# Changing a nanobody against a Clostridium felsineum flavodoxin domain-containing protein

Target sequence: MNNIKMEVRYYTQSGNTKKIADTIAEALDLKAFSIKTPINKKVDLLFLGASVYWGGINKNMKEFIDNMSAENIGRVAIFSTSAMKENAYTEIKKRIEKRGIKVEERDYYCKGSFKIFNKNKPDIEDLQRAANFAKSFL

Starting nanobody, numbered sequentially rather than by an antibody scheme: QVQLQESGGGLVQPGGSLRLSCAASGSISNYNFVGWYRQAPGKQREPVAISIINVGEFYAEPVKGRFTISRDNAQNKVYLQMNSLKPEDTAVYYCWLEKGLTLKDSWGQGTQVTVSS

Predicted structure:
Amino acid sequence: MNNIKMEVRYYTQSGNTKKIADTIAEALDLKAFSIKTPINKKVDLLFLGASVYWGGINKNMKEFIDNMSAENIGRVAIFSTSAMKENAYTEIKKRIEKRGIKVEERDYYCKGSFKIFNKNKPDIEDLQRAANFAKSFL
Amino acid sequence: QVQLQESGGGLVQPGGSLRLSCAASGSISNYNFVGWYRQAPGKQREPVAISIINVGEFYAEPVKGRFTISRDNAQNKVYLQMNSLKPEDTAVYYCWLEKGLTLKDSWGQGTQVTVSS
């Protein structure tokens, strides 16, 4: 059914997570917003994107998660980019679940470019995988 | 769902250029994803260039700097400018469109590009 209310929120350090967020949003005919835009109305499925480049979750993302309400958010699908090897899915998932909010088992991860690491990431295949990830929830 | 027809393929020498054109039977302005794929003999179809509305244009690594995707919404056409062609670029090239909020996409029939001395 196409009546699911969906939104996309992201935090990005170097623009890599924004590219993924915008691609997910376009696959769903939505617009992505940074976590500076609050969630003030009911959302059935929130796509939440994190940038992980220094190990762990950025403080602004932590604050965003800590202010989430199960009254307004049905469930979360996590996507992330990192320069090294880390997928922060488990840490982010645990923090969201402390708010009483369900987290989708499917997540999206890709490497992003930073300084000399992962040049040319995200690439065309990463963007296609992001679009397919988004559409898997339709 | 629009119908797509490619043209502009052919035989070209290494270092040459070709411009592929994809004519759509209807409006392409509402398609969030527009792209070109290619398939060489014995290989899987692979993306070459994708234009994502509001995000940008993205290219497979072997073609970066040599190929340019564009679209003309007024004429319902998609183009692929291919410069500095190499034998490795030999393939059938397919035009592709996809709308958001749908699991369906549209594919052209393909046009052959052959790069040979």

All structures, and all gains, losses and neutral effects described here, were computed rather than measured.

## Trial 1: leucine 101 to aspartate

Changing leucine 101 to aspartate in CDR3 sent predicted affinity sharply down from the parent, the best design so far. Leu101 had packed against target Leu28, Asp29 and Leu138, with a backbone hydrogen bond to Ala27. The variant could not be placed reliably. A carboxylate probably suited neither the target's leucines nor its like-charged Asp29.

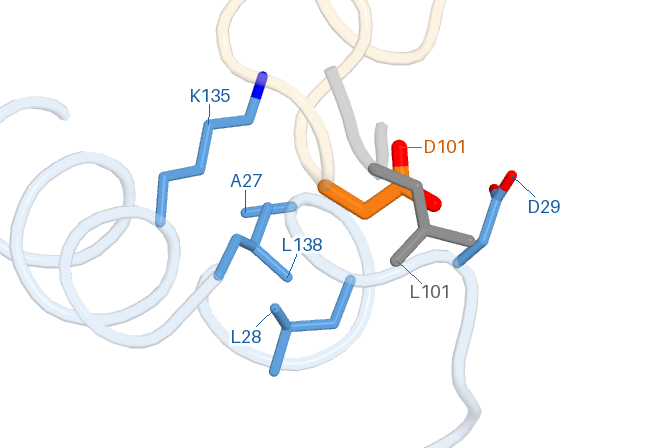
Leucine 101 to aspartate, overlaid on the parent's pose near target Leu28, Asp29 and Leu138, with the old side chain gray, the new orange and target residues blue. These views use one predicted model apiece and draw its polar contacts as dashes; the text goes by what most predictions agree on, which may be fewer bonds.

## Trial 2: glycine 100 to leucine

As a result of changing glycine 100 to leucine in CDR3, predicted affinity fell. Gly100 had only grazed target Glu26, Ala27, Asp29 and Lys135. The variant's pose was uncertain, but leucine may have been too bulky here.

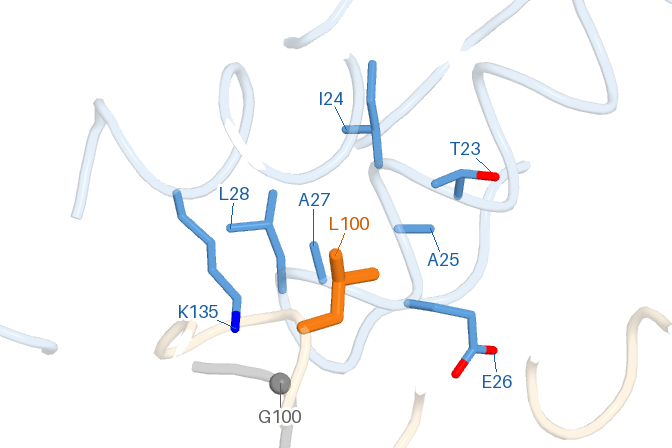
Glycine 100 to leucine, overlaid on the parent's pose near target Glu26, Ala27 and Lys135.

## Trial 3: phenylalanine 33 to tyrosine, isoleucine 53 to histidine

Compared with the parent, the binder changing phenylalanine 33 to tyrosine and isoleucine 53 to histidine showed a large predicted loss of affinity. Phe33 in CDR1 had rested on target Thr23, Glu26, Ala27 and Ala131, and Ile53 in CDR2 on Glu26. No dependable pose emerged. Burying tyrosine's hydroxyl could have been costly, but neither change was tested alone.

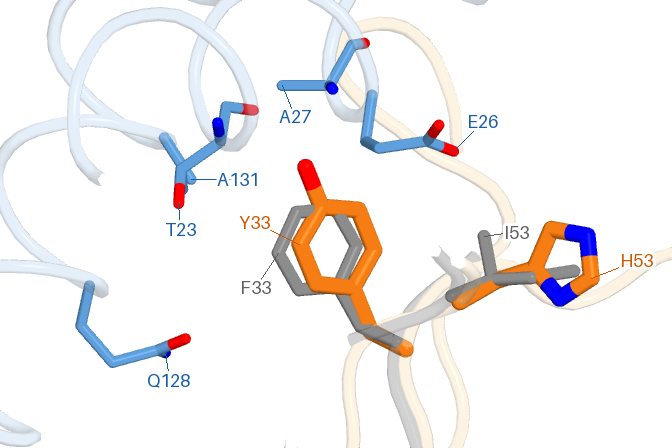
Phenylalanine 33 to tyrosine and isoleucine 53 to histidine, overlaid on the parent's pose near target Thr23, Glu26 and Ala27.

## Trial 4: isoleucine 53 to threonine, phenylalanine 58 to histidine

The main point about changing isoleucine 53 to threonine and phenylalanine 58 to histidine, both in CDR2, was that together they greatly strengthened the predicted interaction. Thr53 packed on target Glu26 as isoleucine had. His58 kept phenylalanine's contact with target Leu127 but not Ile124, and binder Ile50 lost touch with target Gln128.

These contacts did not explain the gain, although more polar side chains may have suited a surface with charged residues. Both changes were carried forward.

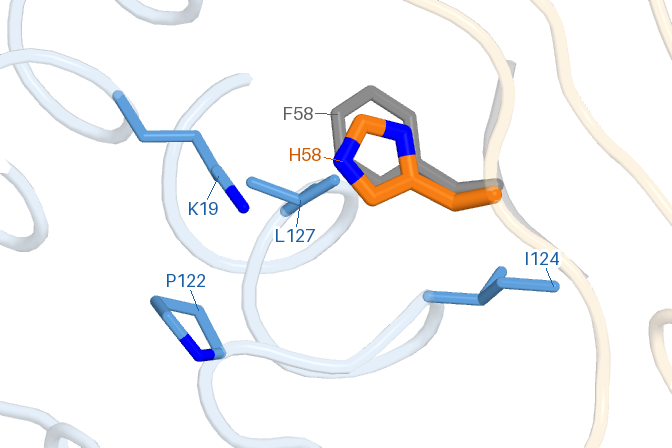
Phenylalanine 58 to histidine, near target Lys19, Ile124 and Leu127.

## Trial 5: threonine 102 to isoleucine

With threonine 102 changed to isoleucine in CDR3, predicted affinity went up. Both residues hydrogen-bonded to target Lys135 through their backbone. Elsewhere, binder Glu61 gained packing on target Asn120, while binder Asn32 lost its hydrogen bond to the target's Glu26 backbone. The contacts offered no clear cause, but Ile102 joined the parent.

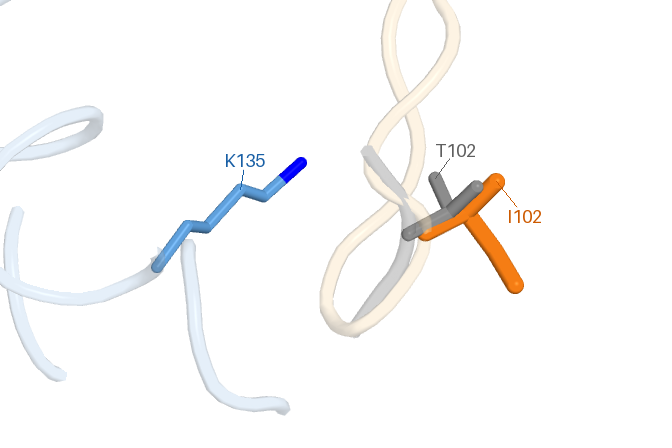
Threonine 102 to isoleucine, beside target Lys135.

## Trial 6: glycine 100 to proline

Changing glycine 100 to proline brought a gain in predicted affinity. Where glycine had made only glancing contacts, proline packed on target Asp29. Binder Asn32 recovered its hydrogen bond to the target's Glu26 backbone and gave up one to Asp29. Proline's compact ring may have steadied the loop without the crowding suspected for leucine. Pro100 was kept.

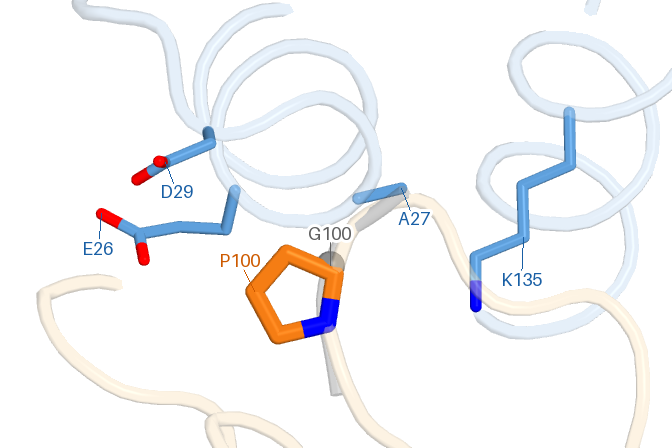
Glycine 100 to proline, near target Glu26, Ala27, Asp29 and Lys135.

## Trial 7: phenylalanine 33 to isoleucine

Relative to the parent, the binder changing phenylalanine 33 to isoleucine had much lower predicted affinity. The ring had spanned target Thr23, Glu26, Ala27 and Ala131, whereas isoleucine merely brushed Ala131. Hydrophobicity alone seemed insufficient without the ring's reach and flat face.

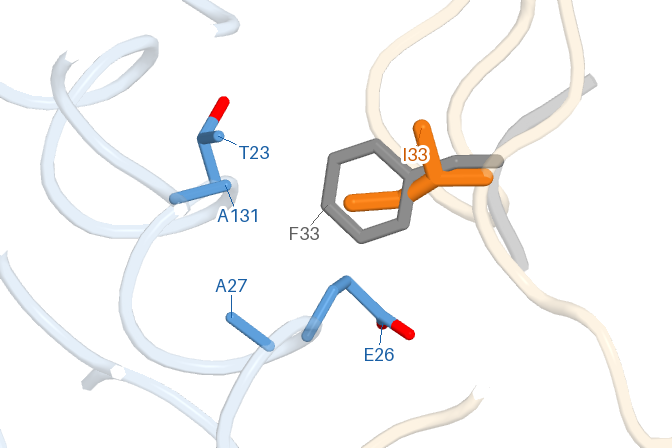
Phenylalanine 33 to isoleucine, near target Thr23, Glu26, Ala27 and Ala131.

## Trial 8: proline 100 to valine

The thing to note about changing proline 100 to valine was that it greatly weakened the predicted interaction. Proline had packed on target Asp29, but the variant had no trustworthy pose. Valine is similar in size, so its branching or the loss of proline's backbone constraint may have mattered.

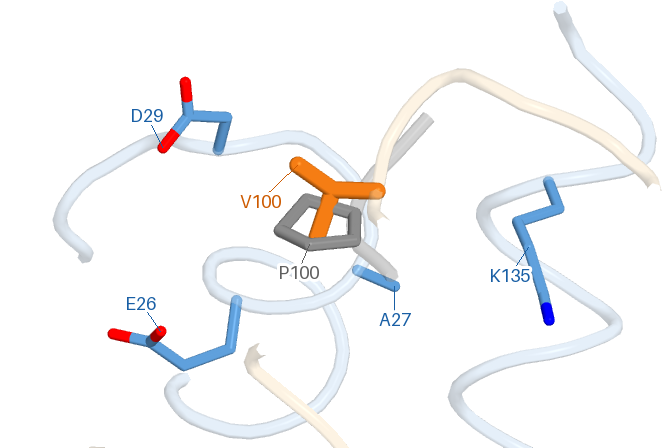
Proline 100 to valine, near target Glu26, Ala27, Asp29 and Lys135.

## Trial 9: glutamate 98 to asparagine, leucine 103 to isoleucine

With glutamate 98 changed to asparagine and leucine 103 to isoleucine in CDR3, predicted affinity stayed about level. Glu98's salt bridge and packing with target Lys135 gave way to a hydrogen bond. Leu103 had packed on that lysine, whereas Ile103 only skimmed it and target Leu138. Binder Leu101 also lost its packing on Leu138. The hydrogen bond may have partly compensated, and the parent was retained.

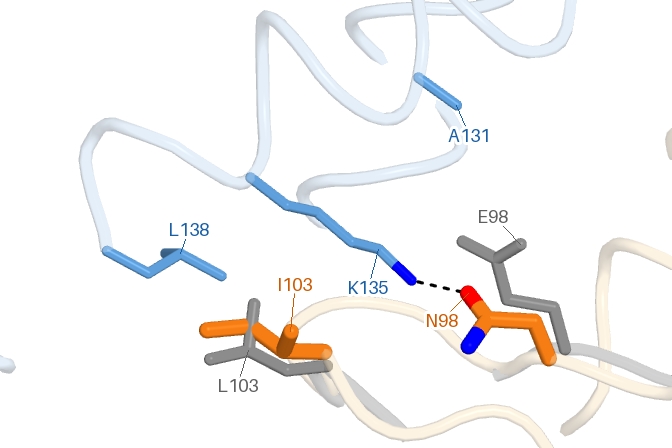
Glutamate 98 to asparagine and leucine 103 to isoleucine, near target Ala131, Lys135 and Leu138.

## Trial 10: proline 100 to leucine

As a result of changing proline 100 to leucine, predicted affinity dropped steeply. Proline's fit against target Asp29 gave way to an unreliable pose. Leucine had now fared worse than both glycine and proline, suggesting little room for a projecting side chain.

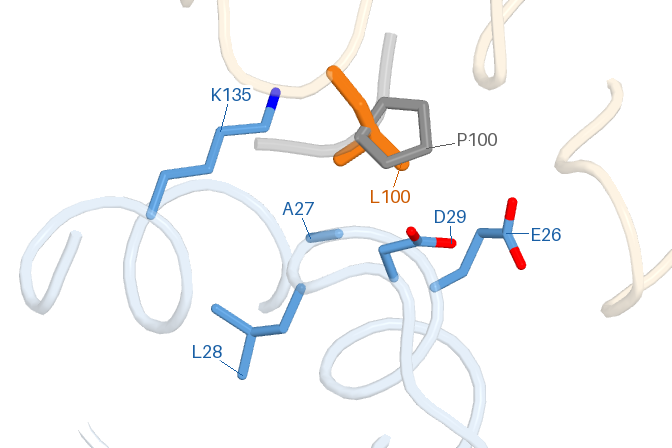
Proline 100 to leucine, near target Glu26, Ala27, Leu28 and Asp29.

## Trial 11: leucine 103 to aspartate

Compared with the parent, the binder changing leucine 103 to aspartate showed a large loss of predicted affinity. Leucine had packed on target Lys135, which aspartate scarcely reached, and binder Glu98 lost its own packing there. Despite the opposite charges, no new salt bridge formed. Nonpolar contact with the lysine's hydrocarbon stem probably mattered more at this position.

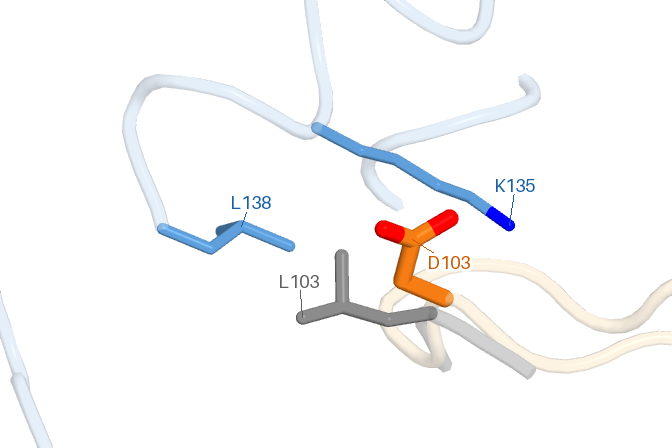
Leucine 103 to aspartate, near target Lys135 and Leu138.

## Trial 12: phenylalanine 33 to asparagine

The point about changing phenylalanine 33 to asparagine was that it severely weakened the predicted interaction. The variant could not be placed with confidence. A small polar amide presumably could not replace the ring's packing across target Thr23, Glu26, Ala27 and Ala131.

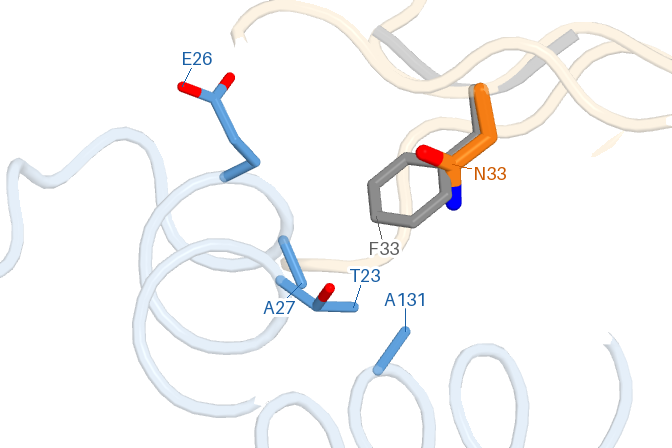
Phenylalanine 33 to asparagine, overlaid on the parent's pose near target Thr23, Glu26, Ala27 and Ala131.

## Trial 13: glutamate 98 to asparagine, lysine 104 to glutamate

With glutamate 98 changed to asparagine and lysine 104 to glutamate, predicted affinity was essentially flat. Asn98 again traded the salt bridge and packing with target Lys135 for a hydrogen bond. Neither residue at CDR3 position 104 touched the target consistently. With trial 9, this suggested that the salt bridge was replaceable, although Asn98 was never tested alone. The parent stood.

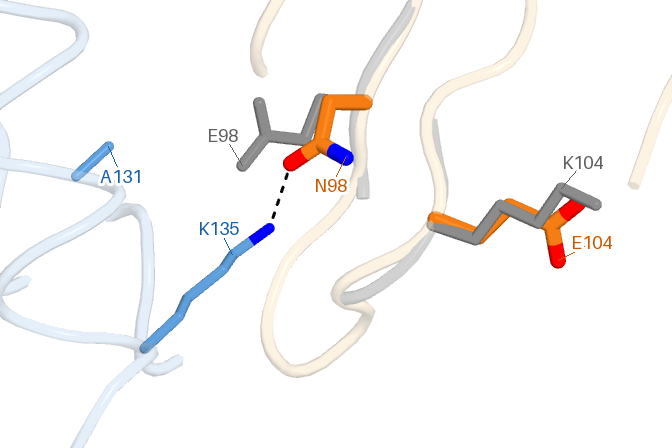
Glutamate 98 to asparagine and lysine 104 to glutamate, with target Ala131 and Lys135.

## Trial 14: asparagine 32 to tyrosine

Changing asparagine 32 to tyrosine in CDR1 led to a large fall in predicted affinity. Asn32 had hydrogen-bonded to the side chain and backbone of target Glu26. The pose shifted, with Tyr32 packing on target Trp54 and binder Phe33 leaving target Thr23, Glu26 and Ala27. The bulky ring probably could not reproduce the amide's bonds in the original site.

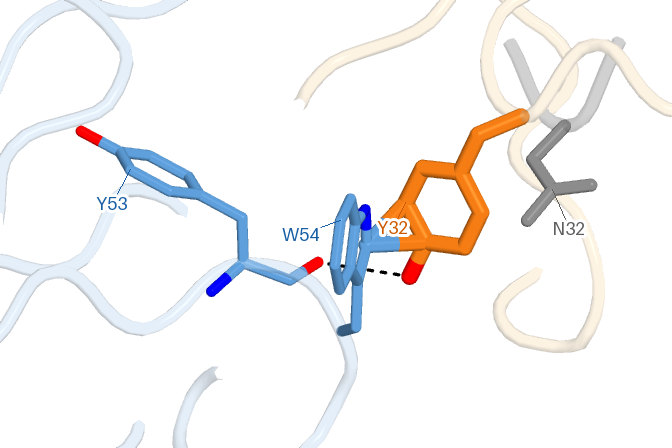
Asparagine 32 to tyrosine, with the parent overlaid on the new pose near target Tyr53 and Trp54.

## Trial 15: isoleucine 50 to valine, valine 55 to aspartate

Against the parent, the binder changing isoleucine 50 to valine and valine 55 to aspartate in CDR2 showed much lower predicted affinity. Ile50 had packed on target Ile124, and Val55 on Lys19 and Asp22. No reliable pose was found. Shortening residue 50 could have loosened its packing, and Asp55 could have repelled target Asp22, but the effects were not separated.

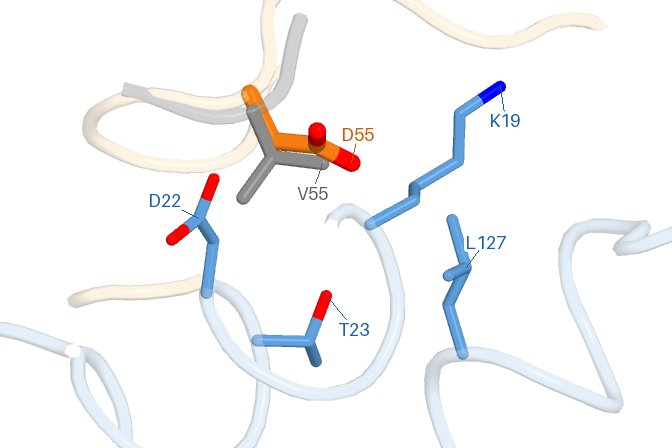
Valine 55 to aspartate, overlaid on the parent's pose near target Lys19, Asp22, Thr23 and Leu127.

## The final design

The best design came from trial 6 and carried Thr53, His58, Pro100 and Ile102. Its interface was confidently modelled, and its predicted affinity was far above that of the start.

Final sequence: QVQLQESGGGLVQPGGSLRLSCAASGSISNYNFVGWYRQAPGKQREPVAISITNVGEHYAEPVKGRFTISRDNAQNKVYLQMNSLKPEDTAVYYCWLEKPLILKDSWGQGTQVTVSS

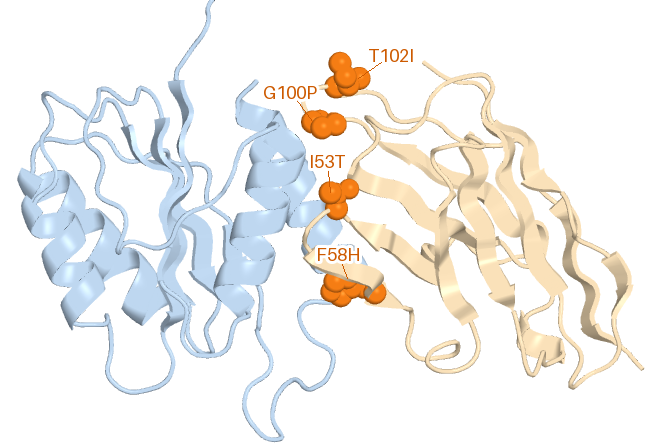
The final complex, with the target pale blue, the binder pale orange and side chains that differ from the start as orange spheres.

## What this target wants from a binder

In CDR1, the predictions favored a small hydrogen-bonding amide at position 32, facing target Glu26, and phenylalanine at 33, spanning target Thr23, Glu26, Ala27 and Ala131. In CDR2, they favored Thr53 and His58 as a pair, with Ile50 and Val55 retained against target Ile124, Lys19 and Asp22.

In CDR3, they favored proline at 100 beside target Asp29, leucine at 101 against Leu28 and Leu138, isoleucine at 102, and a nonpolar side chain at 103 against Lys135. Position 98 appeared to accept either a charged or a neutral polar partner for that lysine.

The predictions argued against tyrosine at 32, isoleucine or asparagine at 33, valine or leucine at 100, and aspartate at 101 or 103. Tyr33 with His53, and Val50 with Asp55, were disfavored as pairs.